The binder covers one face of a helix, along with the loop leading into it, on a bacterial NTP pyrophosphohydrolase MazG-like domain-containing protein. A strip of hydrophobic side chains and a glycine runs along this face, bordered by polar and charged residues. All structures and binding effects described here come from computational prediction, and none has been measured.

Target sequence: MDIRQLQAHIKEFDHDPENKQQYFLKLIEEVGELSESIRKDATGQPTEDTIKGTIAEELYDVLYYVCALANVYEIDLEKTHQVKEILNKRKYNR

Starting sequence of the 90-residue helical minibinder: SAERRRRELHETALRIGDKLRRQAQEVMAKHEAGEAITDGDALVLSVFLFGYNSILEILEPEDAEAFRRRFEGAVARAEEVRRIYEEANQ

In silico complex, binder last:
Amino acid sequence: MDIRQLQAHIKEFDHDPENKQQYFLKLIEEVGELSESIRKDATGQPTEDTIKGTIAEELYDVLYYVCALANVYEIDLEKTHQVKEILNKRKYNR
Amino acid sequence: SAERRRRELHETALRIGDKLRRQAQEVMAKHEAGEAITDGDALVLSVFLFGYNSILEILEPEDAEAFRRRFEGAVARAEEVRRIYEEANQ
């Protein structure tokens, strides 16, 4: 699954463009959960039995809400990546 | 409605602020017990402080003031503990 496929999947099941700021609040919540998992060094494998509270789970939840927020602002993250790559190459390669 | 959306946003902000505060309070309790603050502990404090300020920026003024009052005590404690950590690790 690539980032466009993930955005499309999330948009199909979780898309409320009338409440954009709610997605930002959820993103902040997941960053908090991630910090807690990092503090505990929760490096468990991402299986059905072991994923809860791990760094892996919280990283995915952060990515989920990044994608959800991008969807409600009508942002294509793959295209954004392509533009950023051009700018970064100029900066690094002169 | 616009008013209902504003109320729901404020309620969500309070719930998330409460969660971040509880996570930071675990770290602050560790400090109160005389234990050294680790890099991971400091990360949790920093996320609470950043989250607090970020949420304030999106709330309507009345809601932001209520949010500030609710969390200002914990914010002050978290800032103090983080400052001690930074001095010990510079």
């Amino acid at each position: 699954m690539d980032i466009r496929q993930l955005q499309a999947h999330i948009k199909e099941f979780d898309h409320d463009p009338e409440n954009k700021q709610q997605y930002f609040l959820k993103l902040i919540e997941e960053v908090g959960e991630l910090s807690e998992s990092i503090r505990k060094d929760a490096t468990g494998q991402p299986t059905e039995d072991t994923i809860k509270g791990t760094i892996a789970e919280e990283l995915y939840d952060v990515l989920y809400y990044v994608c959800a927020l991008a969807n409600v602002y009508e942002i294509d993250l793959e295209k954004t990546h392509q533009v950023k790559e051009i700018l970064n190459k100029r900066k690094y390669n002169r | 409605s616009a008013e209902r959306r504003r109320r729901e946003l404020h309620e969500t902000a309070l719930r998330i602020g409460d969660k971040l505060r509880r996570q930071a309070q675990e770290v602050m309790a560790k400090h109160e017990a005389g234990e050294a603050i680790t890099d991971g502990d400091a990360l949790v404090l920093s996320v609470f402080l950043f989250g607090y300020n970020s949420i304030l920026e999106i709330l309507e003024p009345e809601d932001a003031e209520a949010f500030r009052r609710r969390f200002e005590g914990a914010v002050a404690r978290a800032e103090e503990v983080r400052r001690i950590y930074e001095e010990a690790n510079q």

The binder meets the target with its first two helices. Each design makes one substitution in the parent sequence, meaning the best sequence up to that point.

Where T12D is made, the binder's predicted affinity is preserved. Thr12, in binder helix 1, hydrogen-bonds to target Gln22 and rests against Gln22 and Leu25. Aspartate loses the Leu25 contact but keeps the hydrogen bond, which suggests that another short polar side chain can do much the same job. The parent sequence keeps threonine.

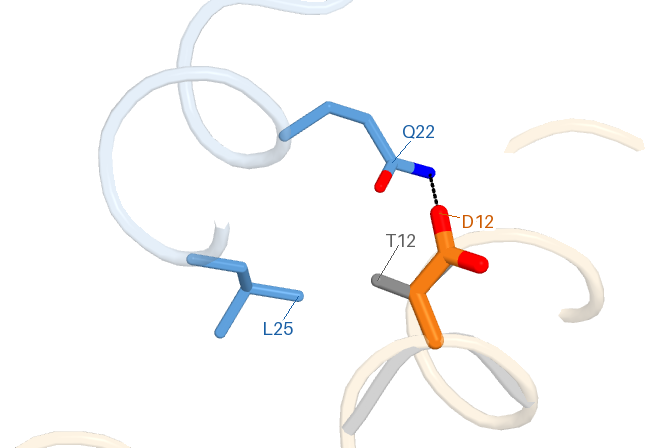
T12D is shown with the old side chain in gray, the new one in orange, and target Gln22 and Leu25 in blue. The close-ups each come from a single predicted structure, whose polar contacts are dashed; the description keeps to bonds found in a majority of the models.

For I55A, the computed effect on binding is strongly favorable. Isoleucine and alanine at this helix 2 position both touch target Leu25. With alanine, binder Arg5 reaches Glu18 and Asn19 in the target loop and binder Glu8 hydrogen-bonds to Asn19, although some other helix 1 packing is lost. Removing bulk may let the binder settle differently against the target. I55A enters the parent sequence.

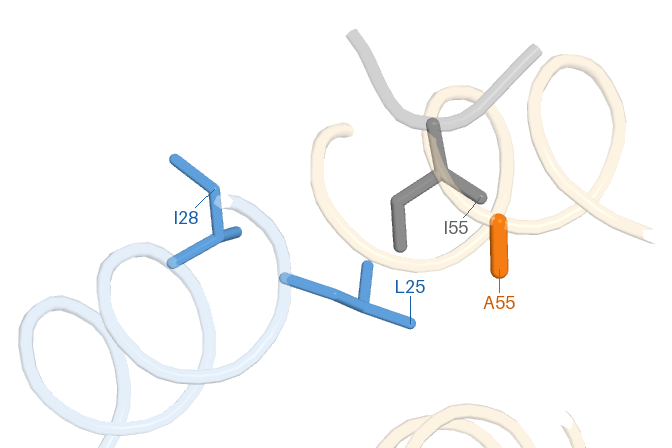
I55A is shown beside target Leu25 and Ile28.

In the modelled complex, T12Q is a sharply affinity-reducing change. The parent's Thr12 hydrogen-bonds to target Gln22 and lies against Leu25 and Lys26. The glutamine design cannot be placed reliably on the target, so its contacts are unknown, though the longer side chain may be hard to accommodate. Threonine stays.

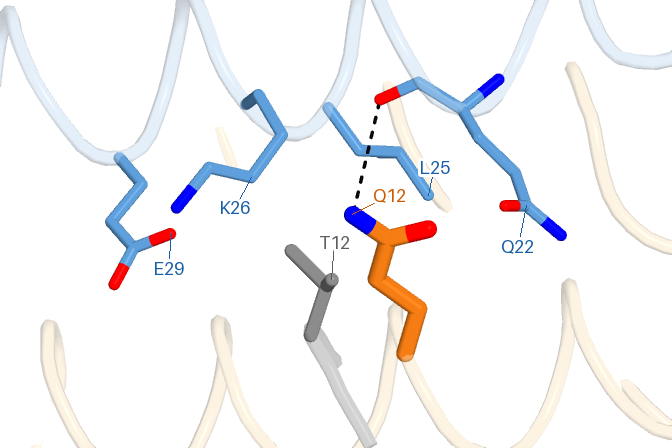
T12Q is shown with target Gln22, Leu25, Lys26 and Glu29.

T12M seems, by prediction, to hurt binding badly. Methionine touches target Gln22, Leu25 and Lys26 but gives up the hydrogen bond to Gln22, and binder Ala55 loses contact with target Leu25. Since aspartate is tolerated in the starting sequence while glutamine and methionine fare poorly here, the site probably suits a side chain that is both short and polar. The substitution is dropped.

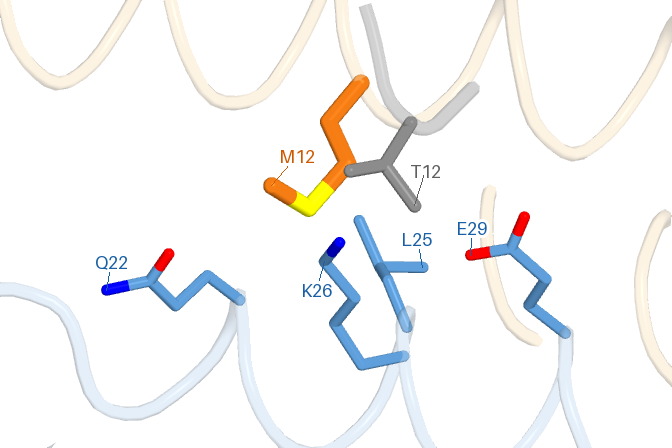
T12M is shown among target Gln22, Leu25, Lys26 and Glu29.

The predicted outcome of E8S is a large loss of binding. Glu8, near the start of binder helix 1, hydrogen-bonds to Asn19 in the target loop. Serine may be too short to span that gap, but this design yields no dependable model of the complex in which to check. The parent sequence keeps glutamate.

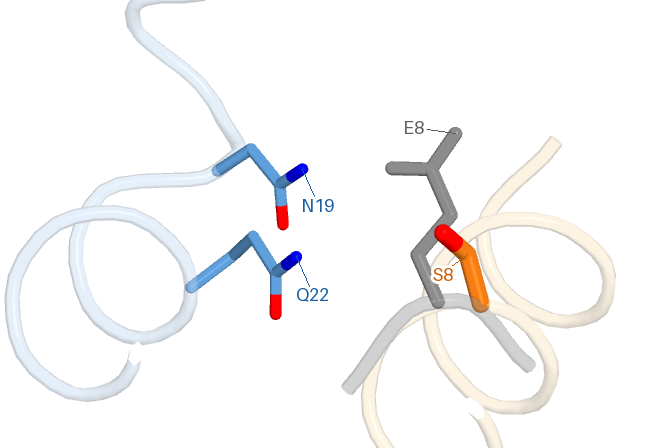
E8S is laid onto the parent's pose, with target Asn19 and Gln22.

A55Y is expected to leave the binder less able to bind the target. Alanine touches only target Leu25, whereas tyrosine also reaches Ile28 and hydrogen-bonds to the Leu25 backbone. Elsewhere, binder Glu8 loses its bond to target Asn19, and binder Lys19 its salt bridge to target Glu36. Both isoleucine and tyrosine trail alanine, so bulk here appears to cost more across the interface than it earns locally. Alanine stays.

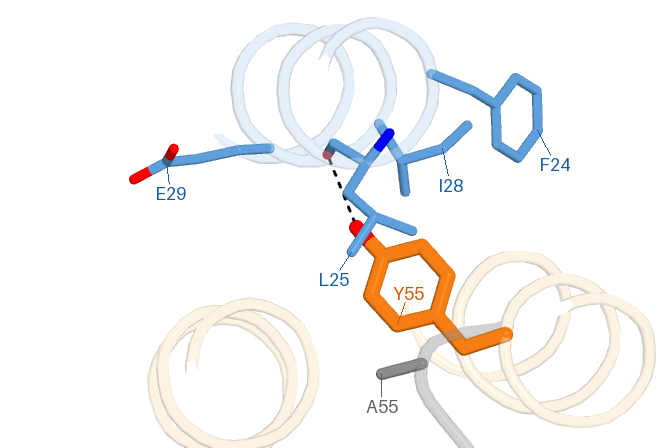
A55Y is shown with target Phe24, Leu25, Ile28 and Glu29.

Where F48Y is made, predicted affinity climbs. Phe48, in binder helix 2, lies over target Gly32 and Glu36, where glycine's lack of a side chain leaves room for a ring. Tyrosine keeps that packing and adds hydrogen bonds to Glu36 and to the backbone of Gly32 and Glu33. The gain likely comes from a hydroxyl that finds polar partners while the ring stays seated. F48Y joins I55A in the parent sequence.

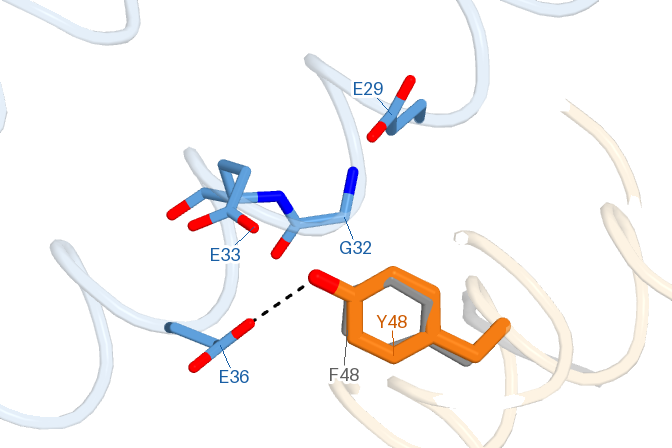
F48Y is shown against target Glu29, Gly32, Glu33 and Glu36.

For S46K, the computed call is strongly unfavorable. Neither serine nor lysine at this helix 2 position makes a lasting contact with the target, so the interface contacts do not explain the loss. Serine is retained.

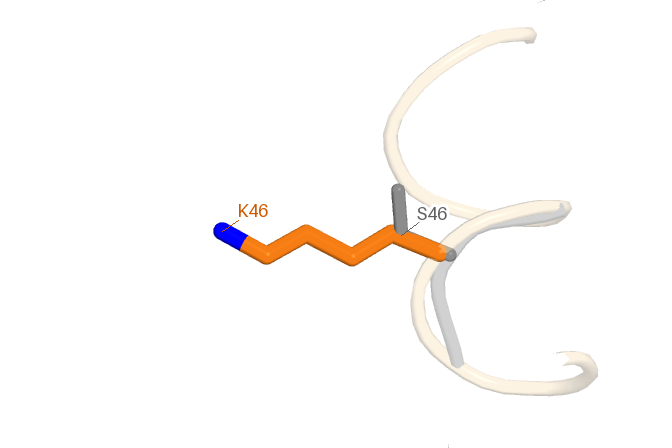
S46K is shown with no target residue close enough to draw.

A33R is an affinity-neutral change in the modelled complex. This helix 1 position has no persistent partner on the target as either alanine or arginine, which fits the lack of effect. The parent sequence is unchanged.

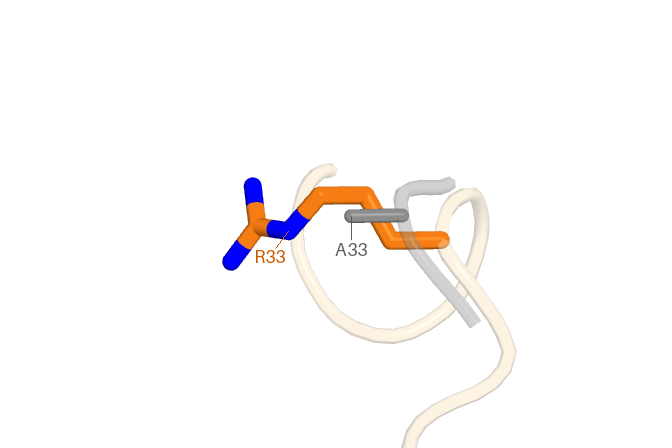
A33R is shown with no target residue in drawing range.

S54V seems to help predicted binding. Ser54, in binder helix 2, only grazes target Phe24 and Leu25, while valine sits against Phe24 and Ile28. A compact nonpolar side chain plausibly covers this hydrophobic patch better than a hydroxyl, which is costly to bury without a partner. S54V is carried forward with I55A and F48Y.

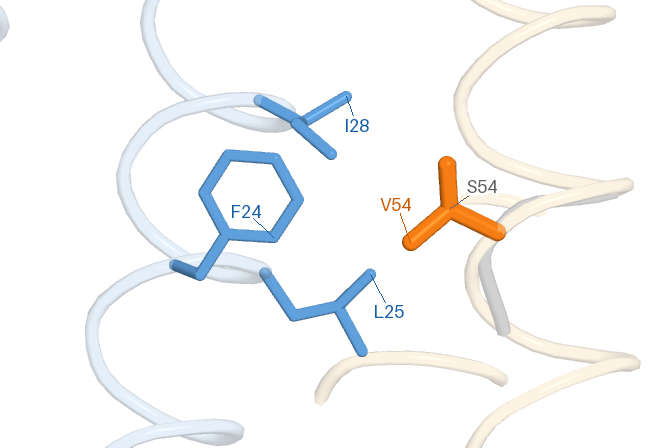
S54V is shown beside target Phe24, Leu25 and Ile28.

The computed outcome of L43G is no real change in binding. Leu43, in binder helix 2, touches target Ser35, and glycine gives that up. Binder Lys19 and Gln23 meanwhile gain packing against target Glu33 and Glu36, respectively. Either a leucine against a small polar residue contributes little, or these shifts make up for it. Leucine stays.

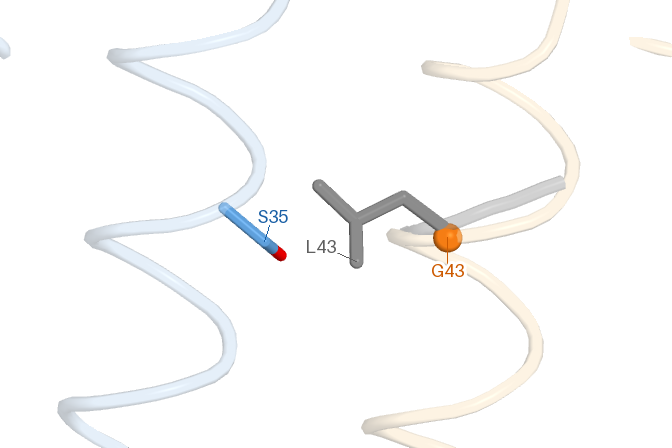
L43G is shown next to target Ser35.

Q25A is expected to leave the binder about as able to bind as before. Binder Gln25, in helix 1, does not engage the target consistently, and neither does alanine, so trimming it removes no interface contact. It is not carried forward.

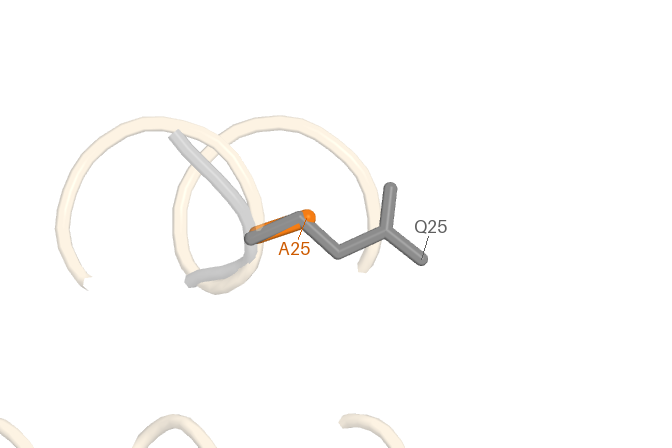
Q25A is shown with no target residue near enough to include.

Where E72A is made, modelled affinity holds steady. The position lies in binder helix 3 and has no stable target contact with either side chain. Packing shifts elsewhere, including a new contact between binder Val54 and target Leu25, bring no clear net benefit. The parent sequence keeps Glu72.

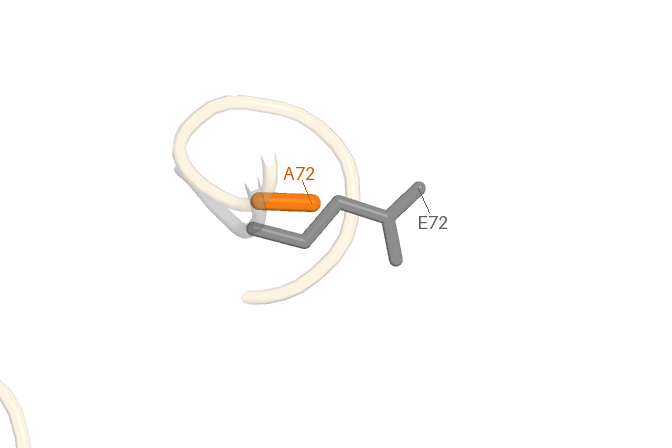
E72A is shown without target residues, as none lies close enough.

The prediction for V44S is strongly unfavorable. Val44, in binder helix 2, nestles among target Ser35, Glu36 and Arg39, while serine reaches only Ser35. Target Glu36 also loses its salt bridge to binder Lys19 and its hydrogen bond to binder Gln23. Valine probably packs against the carbon portions of the charged side chains and helps position them for their polar partners. It stays in the parent sequence.

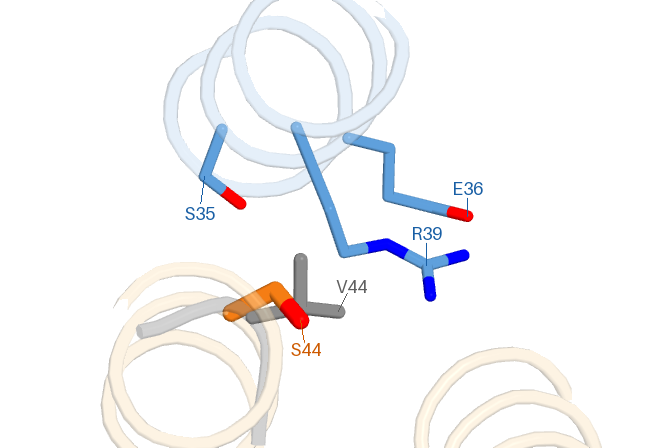
V44S is shown with target Ser35, Glu36 and Arg39.

In the modelled complex, Y48T greatly reduces affinity. Threonine keeps none of tyrosine's packing or hydrogen bonds around target Gly32, Glu33 and Glu36, and binder Gln23 loses its bonds to target Glu36 and Arg39. Taken with F48Y, this suggests that the hydroxyl helps when a ring fills the space and carries it to the target. Tyrosine is retained.

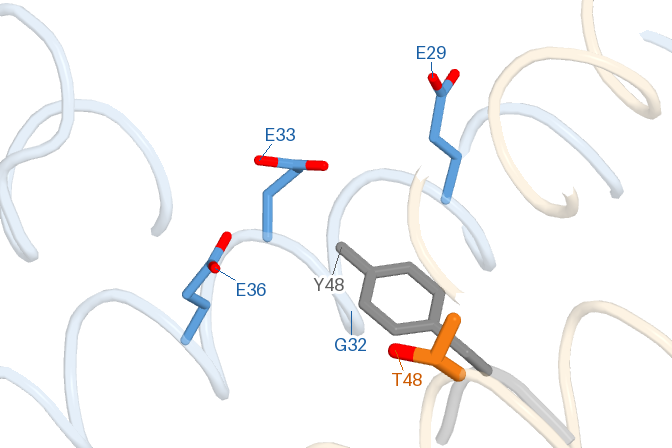
Y48T is shown with target Glu29, Gly32, Glu33 and Glu36.

E8R seems, by prediction, to hurt binding. Arginine merely brushes target Asp16, Asn19 and Gln22, and glutamate's hydrogen bond to Asn19 is lost. No salt bridge replaces it, despite the acidic residues in the target loop. As serine also fares poorly, glutamate's reach and its ability to accept a hydrogen bond may both matter. Glu8 stays.

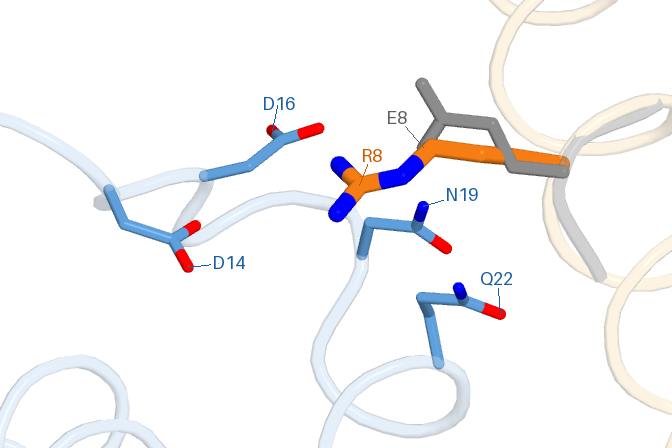
E8R is shown near target Asp14, Asp16, Asn19 and Gln22.

The best design overall combines I55A, F48Y and S54V. It is predicted to bind far better than the starting sequence, and its interface is modelled with confidence.

Final sequence: SAERRRRELHETALRIGDKLRRQAQEVMAKHEAGEAITDGDALVLSVYLFGYNVALEILEPEDAEAFRRRFEGAVARAEEVRRIYEEANQ

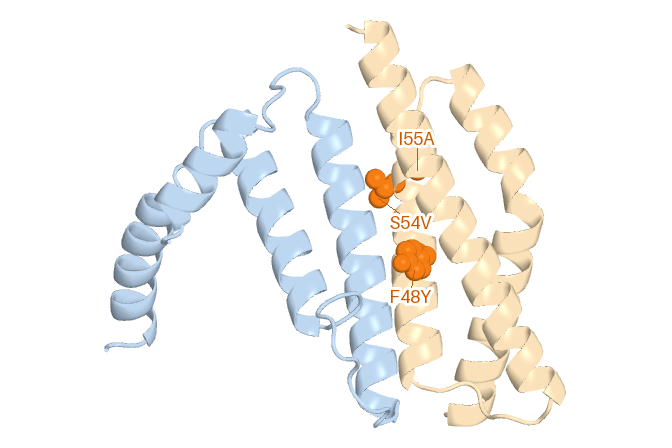
The whole final complex is shown with the target in pale blue, the binder in pale orange, and the side chains that differ from the start as orange spheres.

Against this target, the predictions favor a binder whose helix 2 matches side-chain size to the surface beneath it. That means alanine at position 55 against target Leu25, a compact hydrophobic residue at 54 against Phe24 and Ile28, tyrosine at 48 over Gly32, and valine at 44 among Ser35, Glu36 and Arg39. On binder helix 1, they favor glutamate at 8 for target Asn19 and a short hydrogen-bonding residue at 12 for target Gln22. Modelled salt bridges from binder Arg4, Arg15, Lys19 and Asp41 border these contacts, though no substitution tests them directly.

The predictions disfavor bulk at binder position 55, long side chains at 12, small polar residues at 44 and 48, and serine or arginine at 8. Binder positions 25, 33, 43 and 72 tolerate the substitutions tried, but the predicted loss with lysine at 46 warns that a position without target contacts is not always free to change.